Designing a minibinder against a VRR-NUC domain protein

A phenylalanine sits on a target loop, within reach of all three helices of a 69-residue minibinder. The target is a VRR-NUC domain-containing protein from Caudoviricetes.

Target sequence: MATVGRLTPGPRWILWSKKMTATNTKKTRRSEHVEQREFVSWFRKTFDGVRIFAIPNGEARSKSVGLRLAAEGVSKGVPDLFVPEWLWWCEMKQADGGTVSKEQKDWHEYLRWCGYNVSVCHGIEEAQEEARRLYAARHP

Starting binder: SIEEKKEIFAEFMDQVIEVLMENGELTPEEAEIFLKMVESRASGNPSPEERRRLVQAFQEAVAKNRAAQ

Modelled complex:
Amino acid sequence: MATVGRLTPGPRWILWSKKMTATNTKKTRRSEHVEQREFVSWFRKTFDGVRIFAIPNGEARSKSVGLRLAAEGVSKGVPDLFVPEWLWWCEMKQADGGTVSKEQKDWHEYLRWCGYNVSVCHGIEEAQEEARRLYAARHP
Amino acid sequence: SIEEKKEIFAEFMDQVIEVLMENGELTPEEAEIFLKMVESRASGNPSPEERRRLVQAFQEAVAKNRAAQ
């Protein structure tokens, strides 16, 4: 057999893990990231001159070492996207089954207390509809 | 607490702005106004007039940078 004994250390859990990982994790991560990118691209084309920013998740770290402490818990809870001109924070979730974590709920509450608009959007179509609604409210 | 979140959020947004400038997504002029917008909200309740002024200043900076391109 060409695939000799690679599964010897824990063969049953490996098979089970591969099925779950390949089916759920891979699909979920790609869909959410792709939809966010497509939404941002669409937003910039649709509302020329209105800025939208993707909030760094830690990979785009500043050269300043002191910034790490401020980012530790906040990046987990703060929404993915911010539109300054609309005072709008948008949390992108995958279309079928994204949940709002405790940290996210906590920061959404704080941001709303500050007077920001905070939306949770399940998929790009919900985000586009919300953006059009906010735009229309500002341009009656 | 709200006071703890206020401090943490202000520091976080400073980091965000710095990263956005490093990535070329904000010019220094845009970043200065963006910081003022964040600071005014973190301090509590800016007047509606101050909010409009800061948003308008940001929009003007964006338009100016686009015209320079």

All structures and effects here come from comparing computed models of the complex, not from measurement. Each trial adds mutations to the best binder so far, called the parent.

Is the E25H, F58H variant predicted to be preferred over the parent for engaging the target?

Result: No, the parent is expected to bind far better. In the parent, loop residue E25 and F58 on helix 3 both touch target R51 and F53, and F58 also reaches P84 and E85. The variant has no reliable pose, so neither mutation can be singled out.

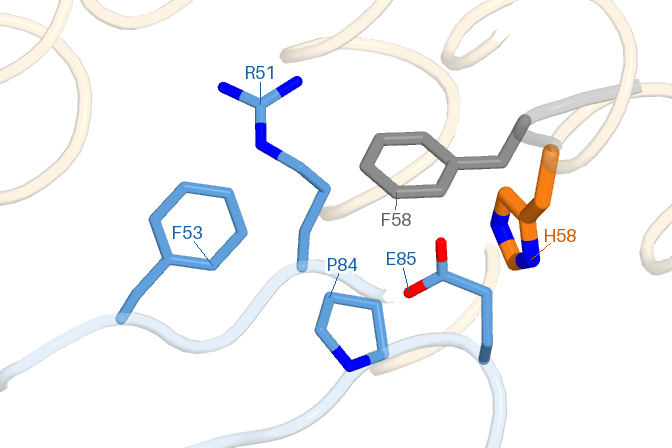
F58H overlaid on the parent's pose near target R51, F53, P84 and E85, with the old side chain gray, the new one orange and target residues blue. These views use one predicted model apiece and draw its polar contacts as dashes; a bond that most other predictions lack is treated as absent in the text.

Is the binder expected to bind better with L20W and Q59K?

Result: Yes, better, and this becomes the parent. On helix 1, L20 touches target F53, whereas W20 also reaches I55 and hydrogen-bonds to the A54 backbone. On helix 3, K59 adds a salt bridge to the existing contact with target E85. Either the larger ring or the matched charge could account for the gain.

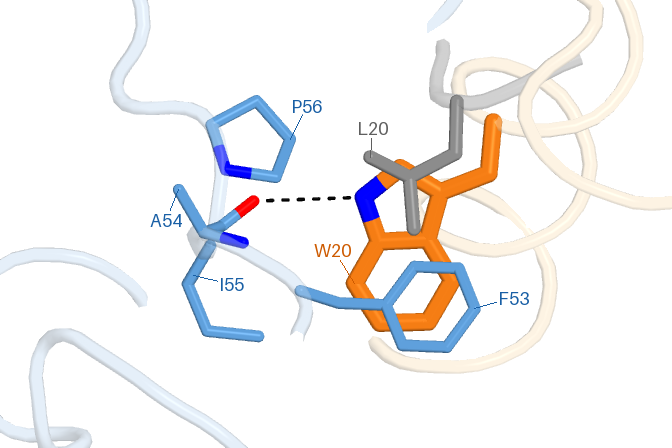
L20W beside target F53, A54, I55 and P56.

Is the K5Y, R41M variant predicted to bind worse?

Result: No, far better, and both mutations carry forward. On helix 1, Y5 leaves target D106 but keeps W107 and Y110. On helix 2, M41 gives up a hydrogen bond to the target C114 backbone and lies against L87, C114, G115 and Y116. Uncharged side chains probably suit these largely nonpolar patches, though each mutation's share is unknown.

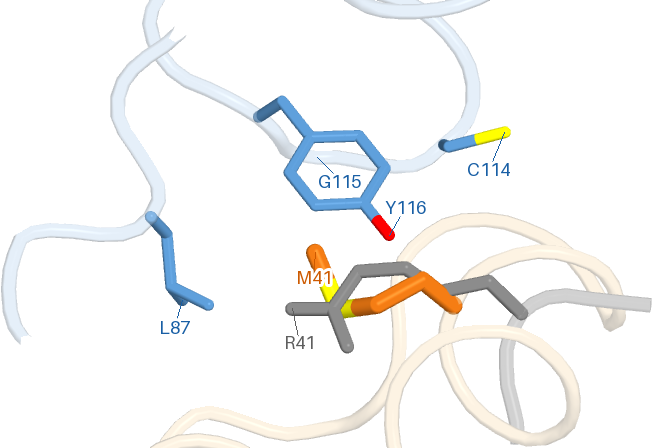
R41M among target L87, C114, G115 and Y116.

What is the modelled verdict on I8E with L26A: tighter, looser or the same?

Result: About the same, so the parent stays. On helix 1, E8 loses target V74 but keeps W107, while A26 in the loop still reaches target F53. Neither original side chain seems essential.

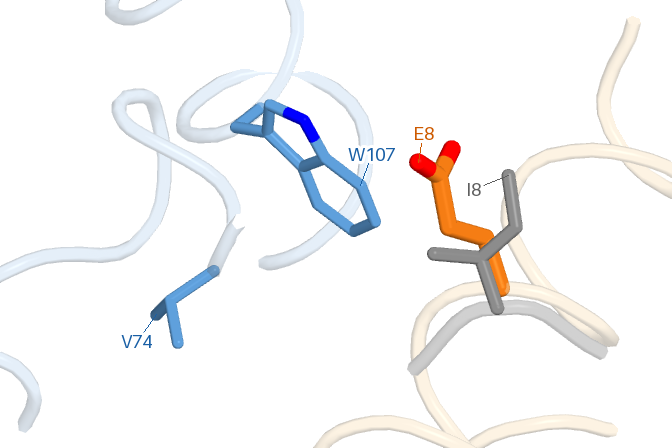
I8E next to target V74 and W107.

Would the predictions prefer Q15K with L26A over the parent?

Result: No, neither is expected to bind better. Q15 on helix 1 only grazes target G66, L67 and R68, while K15 rests on L67. Binder A26 now has little contact with target F53. These shifts may be minor or may cancel.

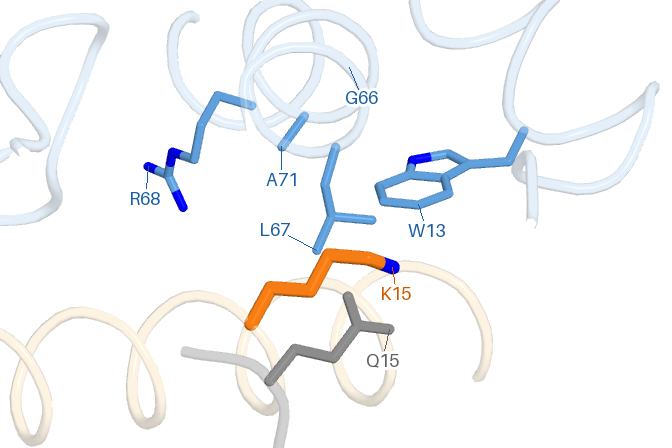
Q15K with target W13, G66, L67, R68 and A71.

Does predicted binding improve with V38F and V62T?

Result: No, it is about the same. On helix 2, F38 swaps a faint contact with target Y116 for packing against F82. On helix 3, T62 adds a hydrogen bond to target R51. Binder F34 and M37 lose target F82 and P84 respectively, so contacts may simply be redistributed.

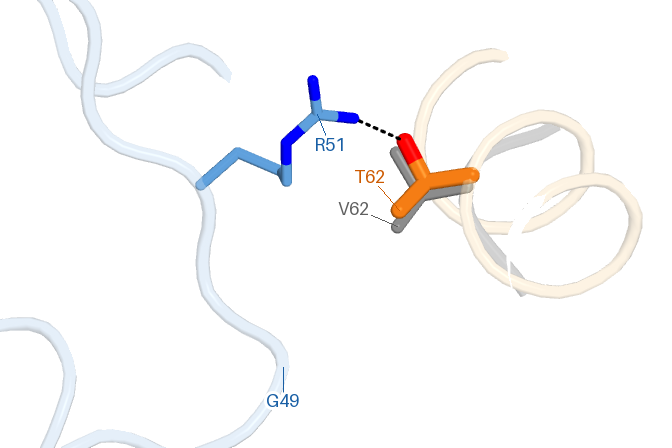
V62T near target G49 and R51.

Is the L26F, G44D variant expected to bind worse?

Result: Yes, worse. F26 keeps the contact with target F53, but binder F34 loses it, which suggests crowding. In the second loop, G44 skims target W113 and C114, while D44 finds no lasting partner. Losing glycine's flexibility could also matter.

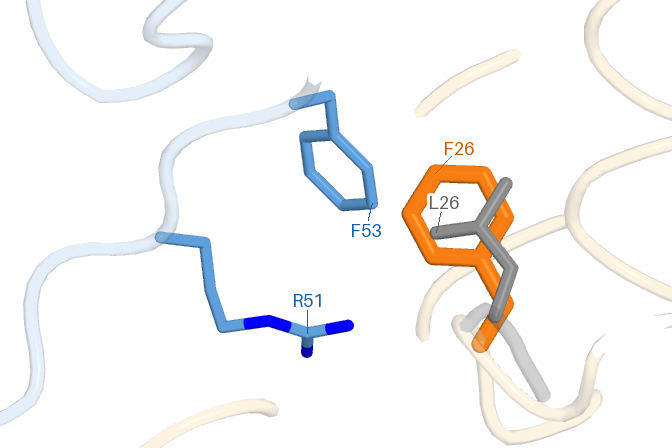
L26F beside target R51 and F53.

Do E18P and E22K make computed binding tighter, looser or the same?

Result: Looser. On helix 1, E18 brushes target V65 and E22 rests against it, but neither replacement holds a contact. Binder M13 and V19 also lose target W89 and P56 respectively. Proline may distort the helix, although the charge reversal could contribute.

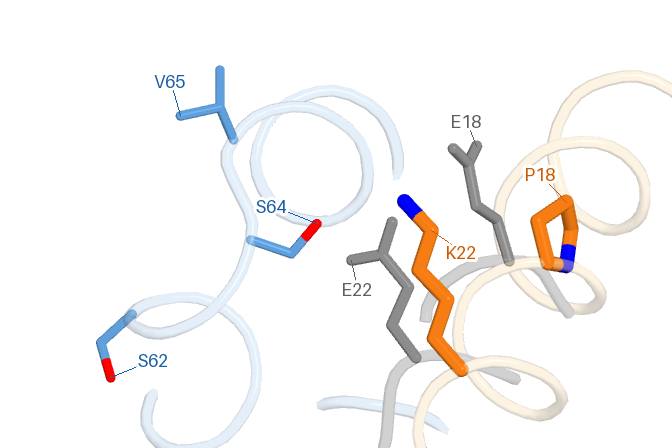
E22K and E18P with target S62, S64 and V65.

Would the F12V, Q15N variant be favored over the parent?

Result: No, the parent is predicted to bind better. F12 on helix 1 spans target I55, A71, V74, S75 and V78, of which valine keeps only V74. N15 settles against target L67, which apparently cannot make up for an underfilled hydrophobic pocket.

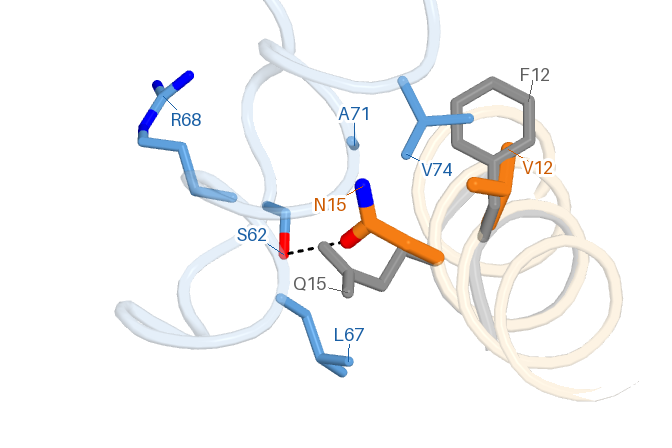
F12V and Q15N near target S62, L67, R68, A71 and V74, with the parent overlaid on the new pose.

Is the binder modelled to bind better with M37R and V55I?

Result: No, far worse. M37 on helix 2 lies against target F82, P84 and L87. Arginine gains a hydrogen bond to the P84 backbone but loses F82. On helix 3, I55 keeps valine's partners, target E85 and L87, so placing a charge in a nonpolar patch is the likelier cause.

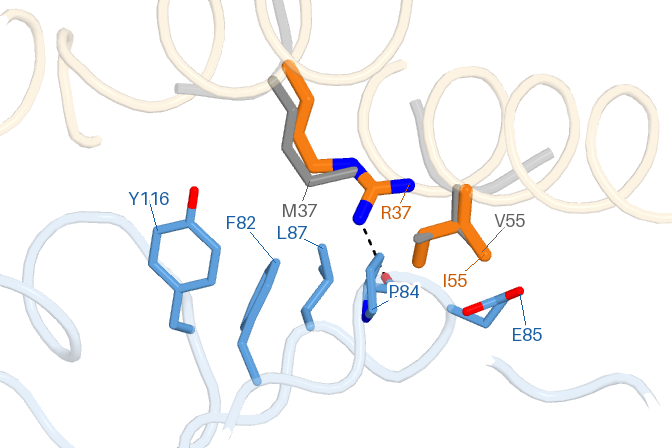
M37R and V55I among target F82, P84, E85, L87 and Y116.

Are K6R and W20F predicted to weaken binding?

Result: No, the two designs fare about equally. Either residue at position 6 on helix 1 only grazes target Y110. F20 keeps target F53 and trades A54 and I55 for P56, suggesting that tryptophan's hydrogen bond is dispensable.

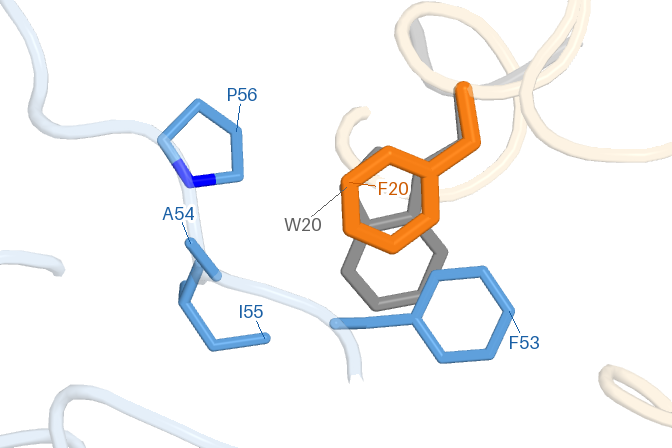
W20F beside target F53, A54, I55 and P56.

What is the prediction for F12Y with F58L: tighter, looser or the same?

Result: Much looser. Y12 gains a hydrogen bond to the target P56 backbone and loses A71. L58 keeps target P84 but no longer reaches R51 or F53. The cost could come from burying a hydroxyl at 12, removing the ring at 58, or both.

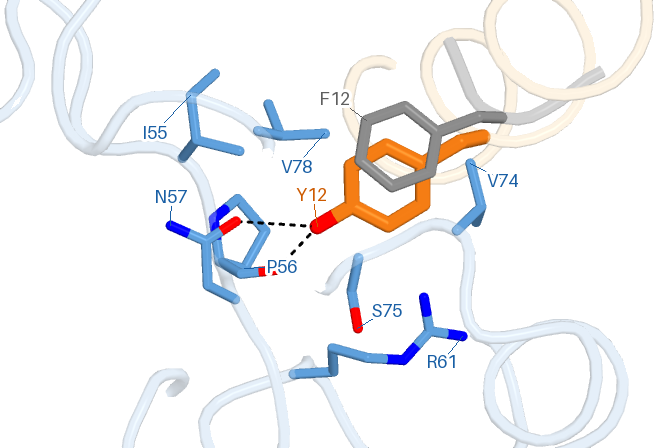
F12Y among target I55, P56, N57, R61, V74, S75 and V78.

Would G44S with N45G be preferred for engaging the target?

Result: No, the parent is computed to bind better. The backbone of binder N45 hydrogen-bonds to that of target C114. G45 loses this link, and S44 only skims target W113. Moving the glycine may change the loop's preferred shape.

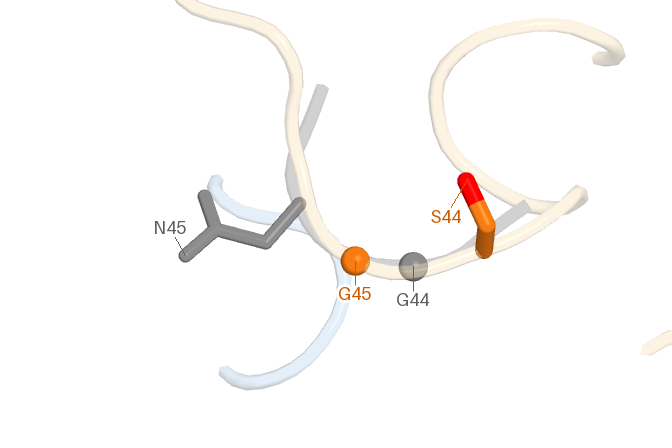
N45G and G44S, with the parent overlaid on the new pose and no target residue close enough to draw.

Is binding expected to improve with E30T and S43R?

Result: No, it is far worse. On the parent's helix 2, E30 forms a salt bridge with target R51 and S43 brushes target W113. Threonine cannot supply that charge, but the variant cannot be placed reliably, so this explanation is tentative.

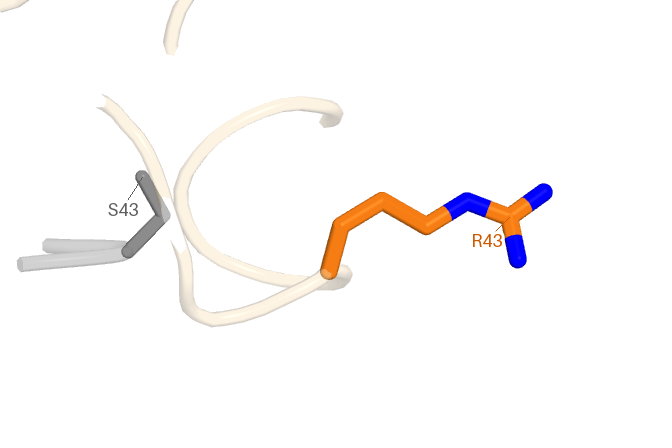
S43R overlaid on the parent's pose, with no target residue close enough to draw.

Is the Y5M, W20F variant modelled to bind worse?

Result: No, about equally. M5 keeps target W107 and Y110 and adds D106, while F20 again lies against target F53 and P56. Position 5 does not appear to need a ring.

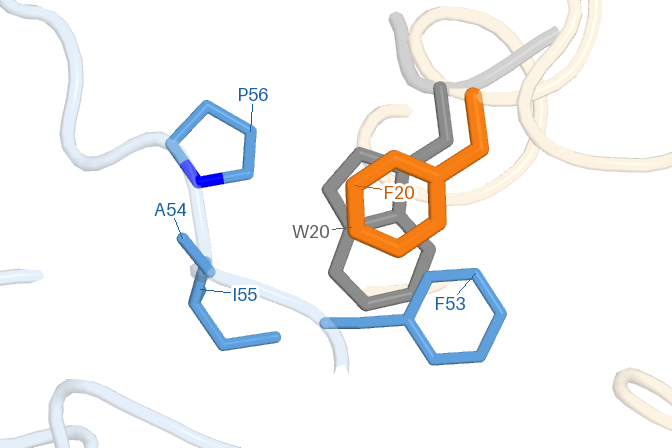
W20F with target F53, A54, I55 and P56.

Do E25D and N45F leave predicted binding tighter, looser or the same?

Result: Much looser. D25 keeps its backbone hydrogen bond to target R51. F45 keeps the backbone link to target C114 and adds packing against W113 and G115. These contacts do not explain the drop.

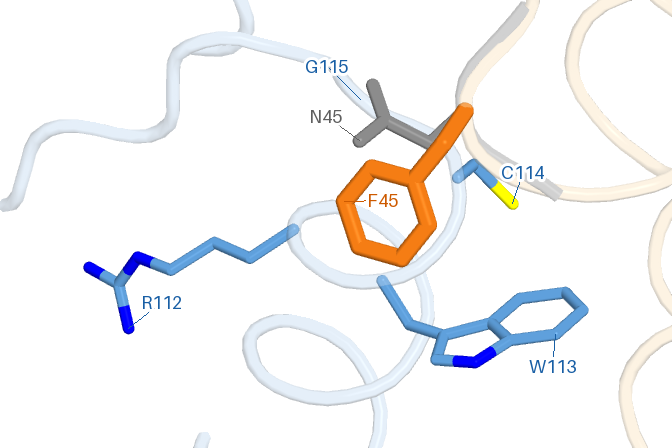
N45F near target R112, W113, C114 and G115, with the parent overlaid on the new pose.

Would the E25D, L26K variant be preferred over the parent?

Result: No, the parent is predicted to bind far better. Its E25 and L26 meet target R51 and F53, whereas the variant's placement is uncertain. Lysine near target R51 may be repelled, but E25D appears in the previous large loss too.

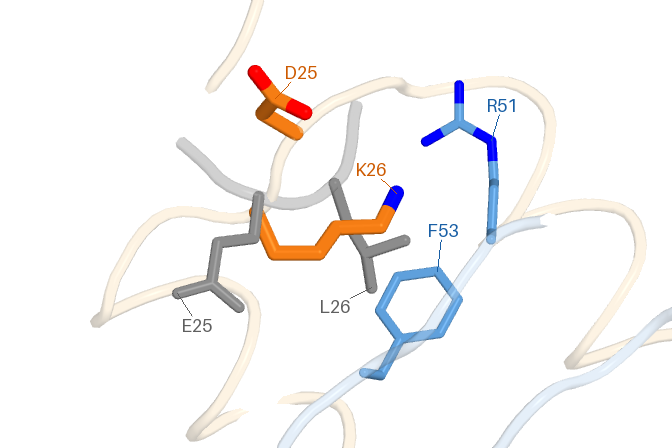
E25D and L26K beside target R51 and F53.

The best design carries K5Y, L20W, R41M and Q59K, and is predicted to bind far better than the start.

Final binder: SIEEYKEIFAEFMDQVIEVWMENGELTPEEAEIFLKMVESMASGNPSPEERRRLVQAFKEAVAKNRAAQ

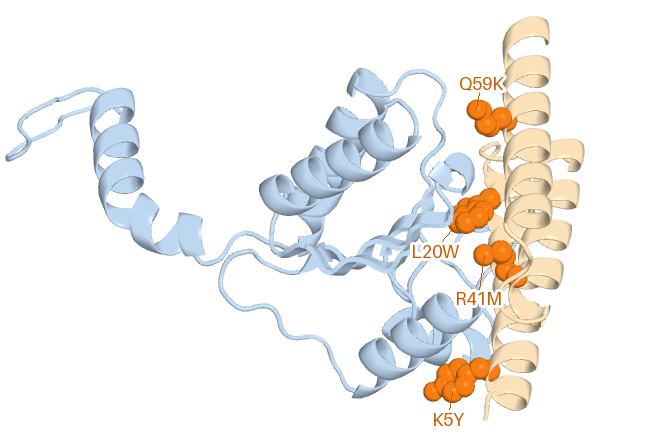
The final complex, with the target pale blue, the binder pale orange and the mutated side chains as orange spheres.

For this target, the predictions favor a broad hydrophobic face. On binder helix 1, that means tyrosine or methionine at 5 against target W107 and Y110, F9 alongside, phenylalanine at 12 in the pocket around target V74, and tryptophan or phenylalanine at 20 on target F53. Binder F34 and F58 also surround F53, while methionines at 37 and 41 cover target F82, L87 and Y116. The favored design pairs its charges, with binder E30, K59 and R66 meeting target R51, E85 and D48 respectively.

Because the mutations come in pairs, what to avoid is less certain. The predictions disfavor variants that shrink binder F12 or F58, put a charge at 37, remove the charge at 30, place proline in helix 1, or alter loop positions 25, 44 and 45. An added contact or hydrogen bond does not by itself signal tighter predicted binding.